The starting design is a 66-residue helical minibinder, modelled with its third and fourth helices against a phage-related protein from Mycobacteriaceae.

Target sequence: MKQIAWAGRALEDLKGFPREIVQRAGYQLFLLQTGELPKGAKPMPRIGSGCLELVVNGNGTWFRLLVAPNVDADTIWVLHCFQKKTNQTAAGDIQLAQQRLRQIP

Starting binder: EKEVEEFINSIDDPKDRALLKQAYELLKEGKIKGNPERQAFVFSFVKKNNLSKKETYKIWFIVILL

Backbone model:
Amino acid sequence: MKQIAWAGRALEDLKGFPREIVQRAGYQLFLLQTGELPKGAKPMPRIGSGCLELVVNGNGTWFRLLVAPNVDADTIWVLHCFQKKTNQTAAGDIQLAQQRLRQIP
Amino acid sequence: EKEVEEFINSIDDPKDRALLKQAYELLKEGKIKGNPERQAFVFSFVKKNNLSKKETYKIWFIVILL
């Protein structure tokens, strides 16, 4: 079972979401830890090879987690957690995820 | 801490609630402070107690809340 590592403020940002969202996001991360792919996970090669966007919905509000599941063999990095403002991930969110990915030792 | 207690108290099954409370108390007594160390605790606790996936996730969620 892989570990989760949190880049920058990703964990603190996630904990600021509604409790239902935190629970649903945690479950998708747990699936990744066990080697399963959450439904609706989308490849995000603009961030980096193998990176994914996880989608979490709570009461009509949409949240996204940008993750790097393959930085090493035993770790999934959560790069950025945010509320969706459009159907597409904004350029600023991608750039932050890219920056945080580059800062991983 | 208050969020963890609220989550545990929201669990309907008394066996699950007791299990989660036990895991939480061990995390506190062991002064396990770092997120990686807390995750390692979960892996060990799950193996020692032969927990199901559902039980494992609930304990994992405590680590997220901490």

On binder helix 3, Gln39 and Phe43 meet the target's N-terminal stretch, from Met1 to Ile4. Helix 4 lays Thr56, Tyr57, Trp60 and Phe61 along the target helix spanning Arg19 to Gln33, while binder Lys53 forms a salt bridge with target Glu36. All structures and effects on binding here are computed, not measured. Each variant is built on the best design so far, the incumbent.

## Variant 1: Y57F and W60F

With Y57F and W60F, predicted binding rises sharply. Binder Phe57 loses tyrosine's hydrogen bond to the target's Gln23 backbone but covers Gln23, Gly26, Tyr27 and Phe30. Binder Phe60 stays against target Ile4 and Gln33, without tryptophan's hydrogen bond. Plain nonpolar rings may fit this surface better, though neither swap can be credited alone. Both carry forward.

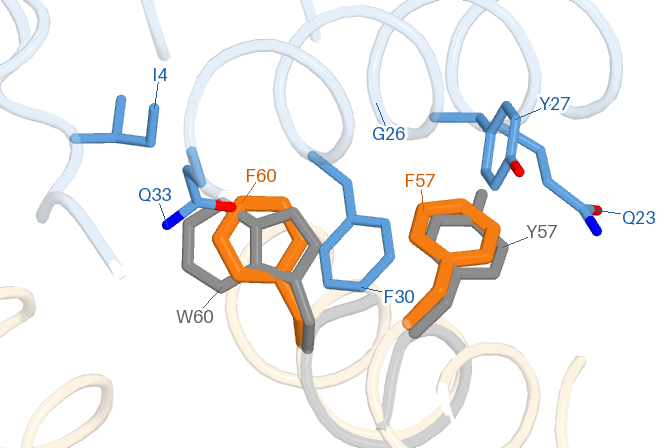
Y57F and W60F, with old side chains gray, new ones orange, and target residues, including Gln23, Phe30 and Gln33, blue. In every panel, a dashed line is a polar contact in that particular model; some don't hold up in repeat predictions, and the text doesn't count them.

## Variant 2: F7L and F61N

F7L and F61N yield a binder predicted to grip far less firmly than the incumbent. Binder Phe61 had rested on target Arg19, Val22 and Gln23, with binder Phe7 grazing that patch. The variant cannot be placed reliably, so its contacts are unknown. Trading a large hydrophobic ring for a small polar amide is a plausible cause.

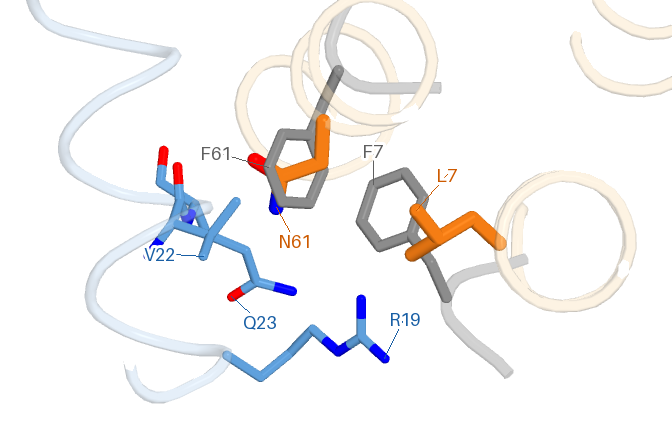
F7L and F61N near target Arg19, Val22 and Gln23.

## Variant 3: F60M and F61I

The swaps are F60M and F61I, and the modelled hold is about the same. Binder Met60 only brushes target Phe30 and Gln33, while Ile61 settles on target Gln23 and Gly26. Binder Phe7 gains contact with Gln23, perhaps compensating. Other hydrophobic side chains seem tolerable here, but the incumbent stays.

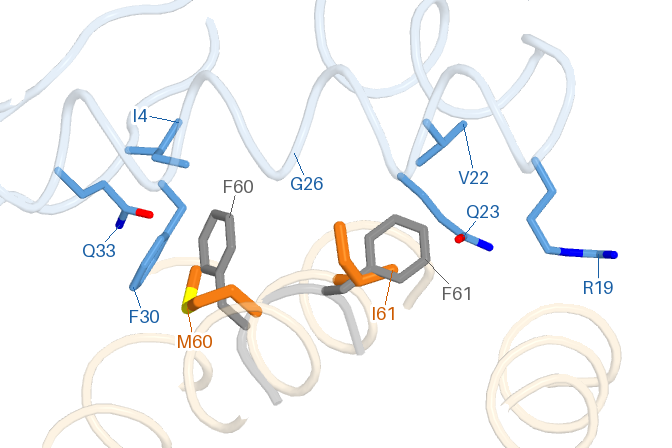
F60M and F61I beside target Gln23, Gly26, Phe30 and Gln33.

## Variant 4: P36F and F43M

The P36F and F43M variant's predicted grip is tighter than before. On binder helix 3, Pro36's backbone hydrogen bond to target Gln3 gives way to a ring lying across Gln3 and Ala5. Binder Met43 keeps target Met1 but leaves Gln3. Broader cover of the target strand may help, as may methionine's flexibility. Both swaps are kept.

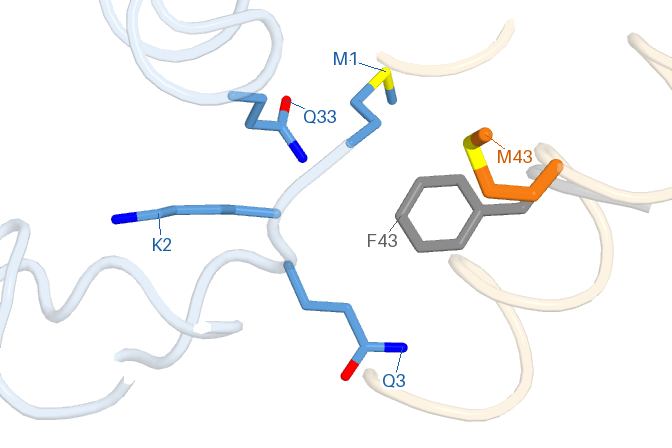
F43M with target Met1, Lys2, Gln3 and Gln33.

## Variant 5: N35Q and F60W

Given N35Q and F60W, computed binding drops. Binder Asn35 had hydrogen-bonded to the target's Ile4 backbone, whereas the longer glutamine merely skims target Trp6 and Leu11. Binder Trp60 regains its hydrogen bond to target Gln33 and reaches Met1 and Gly26, but leaves Ile4. Either the lost backbone bond or the bulkier ring could be responsible.

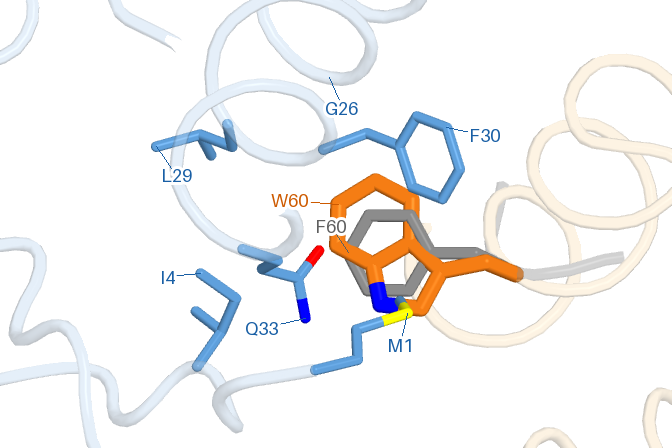
F60W among target Met1, Ile4, Gly26, Phe30 and Gln33.

## Variant 6: F36H

F36H yields a binder expected to grip about as firmly as the incumbent. Histidine stays against target Gln3 and adds a hydrogen bond to it, but no longer touches Ala5. The polar contact may offset the lost packing. The binder keeps Phe36.

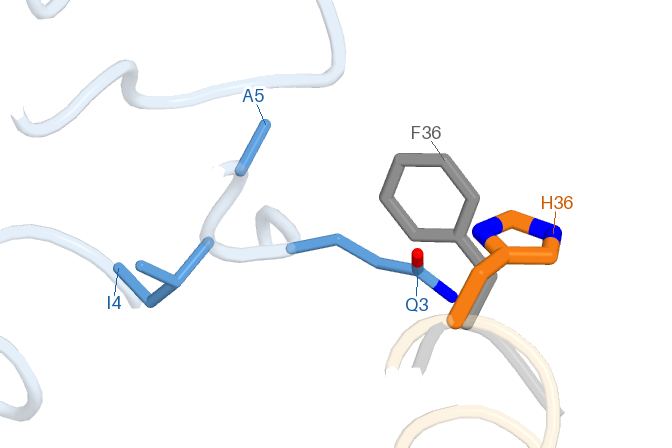
F36H beside target Gln3, Ile4 and Ala5.

## Variant 7: E3Q and K53Y

The swaps are E3Q and K53Y, and the predicted hold is looser. Binder Tyr53 keeps contact with target Phe30 and hydrogen-bonds to Thr34, but cannot make lysine's salt bridge to Glu36. Binder Gln3 engages target Arg19 more closely than glutamate did. The new contacts may be worth less than the lost charge pair.

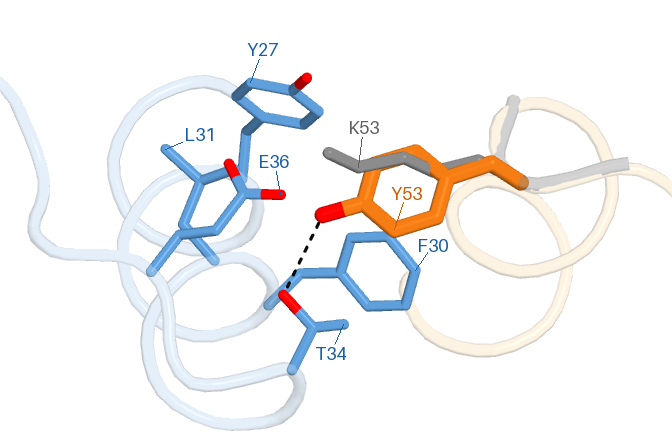
K53Y near target Phe30, Thr34 and Glu36.

## Variant 8: F57S and F60I

The F57S and F60I variant's modelled grip is far looser than before. Binder Ser57 reaches only target Gln23, and Ile60 shifts onto the vacated Gly26 and Tyr27, away from Ile4 and Gln33. Binder Lys53 also loses its salt bridge. This rearrangement suggests that the rings help seat all of helix 4.

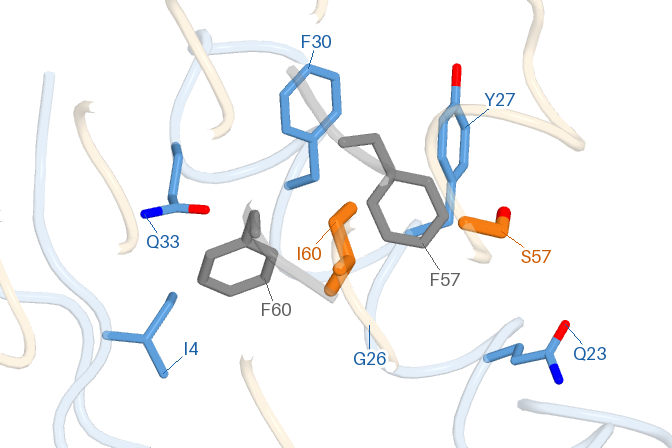
F57S and F60I against target Gln23, Gly26, Tyr27 and Phe30.

## Variant 9: E3D

With E3D, predicted binding stays roughly level. Binder Glu3 only grazes target Lys15 and Arg19, and the shorter aspartate keeps both the charge and a light touch on Arg19. A backbone hydrogen bond from binder Leu65 to target Lys15 disappears at no evident cost. The incumbent stands.

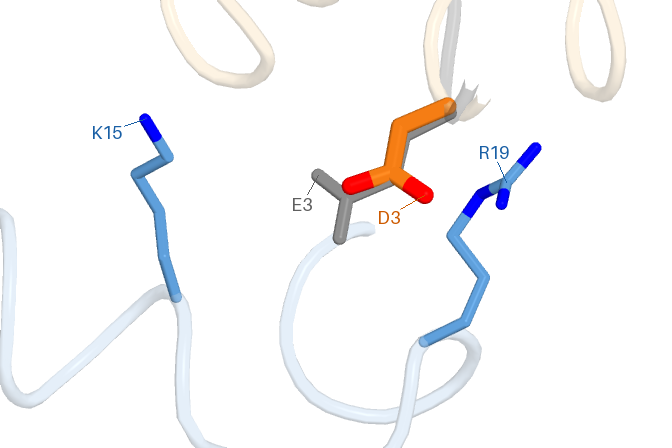
E3D near target Lys15 and Arg19.

## Variant 10: F36L and T56K

F36L and T56K give a binder computed to hold about as firmly as the incumbent. Binder Leu36 retains target Gln3 but not Ala5. Binder Lys56 leans on target Phe30 as threonine did, probably through its hydrocarbon stem. The Ala5 contact again looks dispensable, and neither swap is kept.

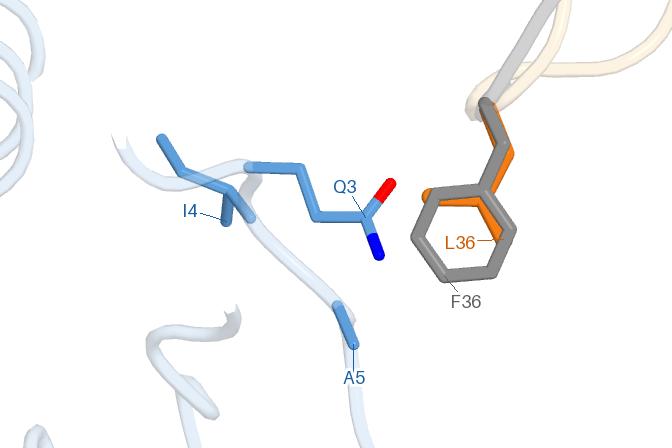
F36L beside target Gln3, Ile4 and Ala5.

## Variant 11: E3V and L66P

The swaps are E3V and L66P, and the expected hold is much looser. Binder Val3 rests against target Arg19, while the binder's last residue moves from grazing target Lys15 to a backbone hydrogen bond with Arg19. Binder Glu6 loses its salt bridge to Arg19, and binder Leu65 its bond to Lys15. Removing an acid near this basic patch may hurt, or proline may distort the end of helix 4.

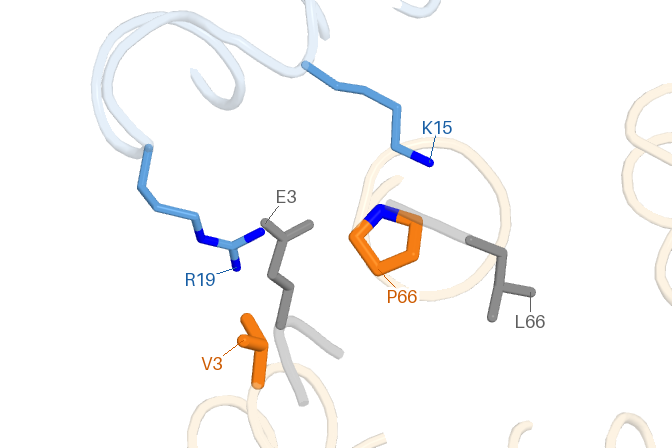
E3V and L66P with target Lys15 and Arg19.

## Variant 12: F36P and F60W

The F36P and F60W variant's predicted grip is looser than before. Binder Pro36 scarcely reaches target Gln3, and Trp60 again leaves target Ile4 while bonding to Gln33. Tryptophan has now been on the weaker side of three comparisons, which suggests a poorer fit, although another swap accompanies it each time.

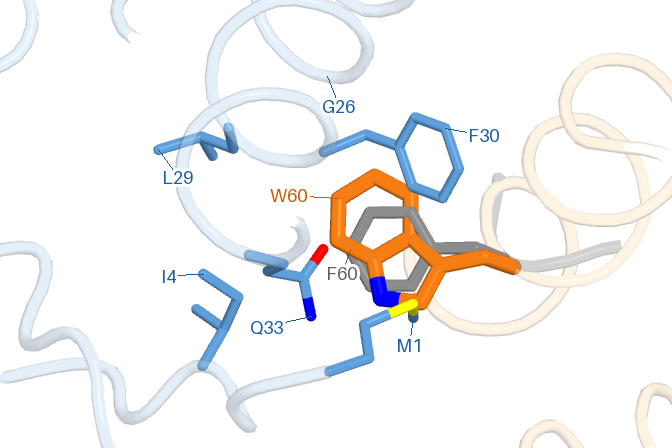
F60W with target Met1, Ile4, Phe30 and Gln33.

## Variant 13: I59L

Given I59L, modelled binding rises. Neither side chain makes lasting contact with the target, but other contacts shift. Binder Thr56 and Phe60 gain target Met1, Phe60 leaves Ile4, and binder Phe7 replaces Phe61 against target Arg19, which loses its salt bridge to binder Glu6. Leucine suits helices better than isoleucine and may subtly reseat helix 4. The swap carries forward.

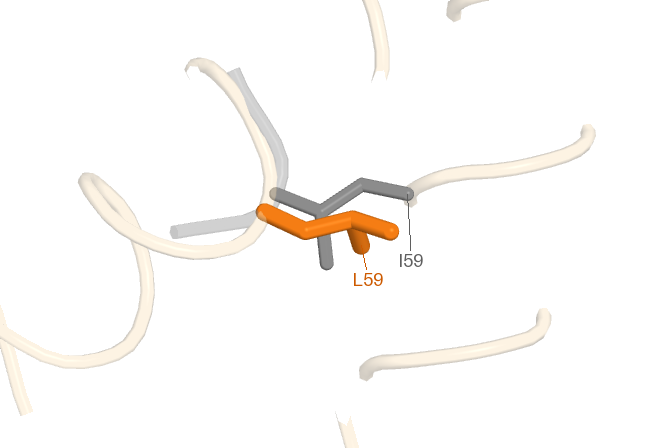
I59L, with no target residue close enough to be drawn.

## Variant 14: F36Y and M43S

F36Y and M43S yield a binder predicted to grip less firmly than the incumbent. Binder Tyr36 touches target Gln3 as phenylalanine did, but the short Ser43 loses target Met1. Binder Phe60 also slips off Met1, toward target Ile4, Gly26 and Leu29. Uncovering Met1 seems the likelier cost, though the added hydroxyl at position 36 could contribute.

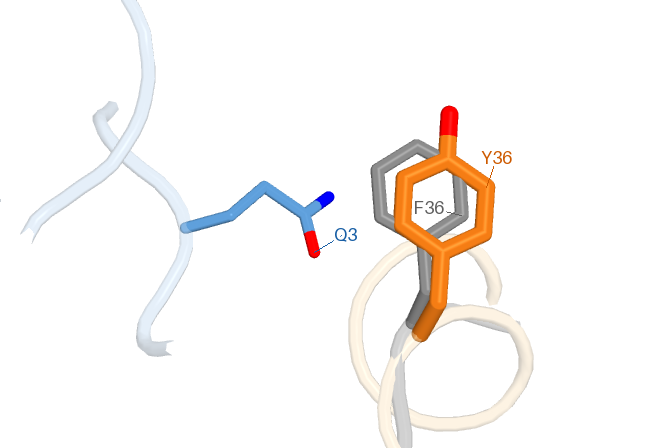
F36Y beside target Gln3.

## Variant 15: A23F and K58Y

The swaps are A23F and K58Y, and the computed hold is tighter. Binder positions 23, on helix 2, and 58, on helix 4, have no consistent contact with the target before or after, so the contacts do not explain the gain. The rings might brace the binder's own fold. Both join the incumbent.

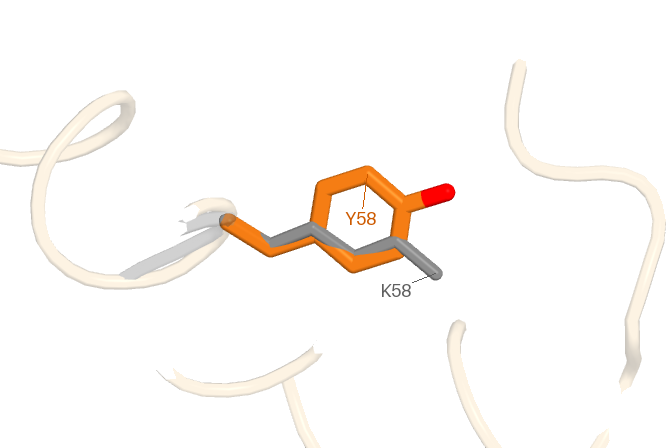
K58Y, with no target residue near enough to show.

## Variant 16: Q39R

The Q39R variant's predicted grip is far looser than before. Binder Gln39 had lain against target Gln3 and Ile4, hydrogen-bonding to the Ile4 backbone. Arginine instead bonds to the target's Met1 backbone and forms a salt bridge with Asp74. Meanwhile, binder Phe36 loses target Gln3 and Ala5, and Phe60 loses target Gln33. The longer side chain apparently unseats helix 3 from the strand, at a cost the new salt bridge does not repay.

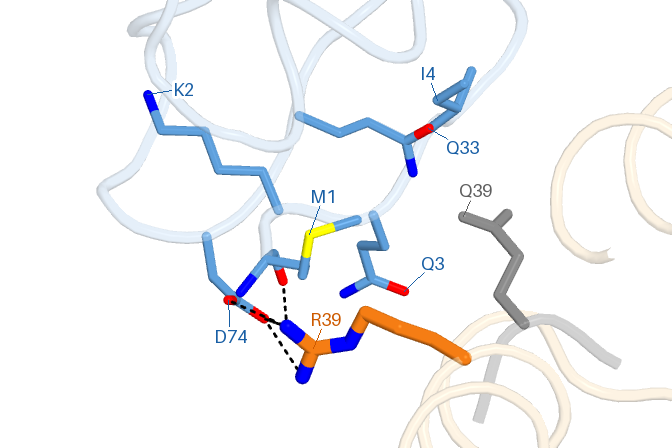
Q39R among target Met1, Gln3, Ile4 and Asp74.

## What the target wants

The best design is variant 15, which carries A23F, P36F, F43M, Y57F, K58Y, I59L and W60F and is predicted to bind far better than the start.

Final binder: EKEVEEFINSIDDPKDRALLKQFYELLKEGKIKGNFERQAFVMSFVKKNNLSKKETFYLFFIVILL

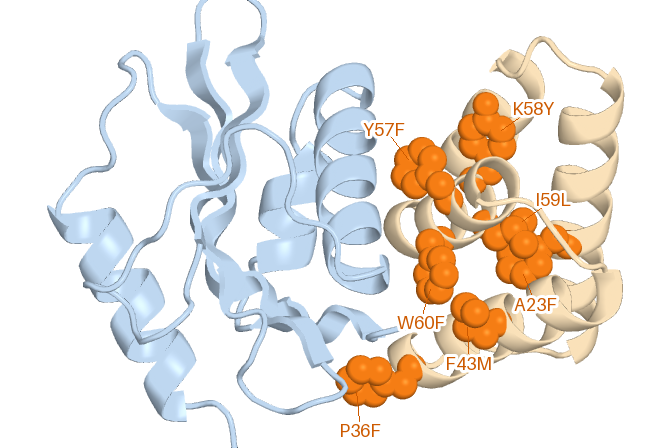
The final complex, with the target pale blue, the binder pale orange and side chains that differ from the start as orange spheres.

The predictions favor a hydrophobic face on binder helix 4, laid along the target helix from Val22 to Gln33. Phenylalanines at 57, 60 and 61 serve well, and methionine at 60 with isoleucine at 61 does about equally. Beside them, binder Lys53 supplies a positive charge for target Glu36.

On helix 3, the predictions favor Gln39, and probably Asn35, as amides of suitable length to bond with the target's Ile4 backbone, plus a hydrophobic residue at 43 to cover target Met1. Binder position 36 accepts phenylalanine, histidine or leucine. Away from direct contact, Leu59 and the pair of Phe23 and Tyr58 also improve the binder's modelled hold.

The clearest thing to avoid is arginine at 39. Paired swaps also argue, less directly, against small polar residues at 43, 57 or 61, tryptophan at 60, giving up the charge at 53, and valine at 3 with proline at 66. Several variants gain a hydrogen bond or salt bridge yet lose predicted binding, so a new contact has to be weighed against whatever it displaces.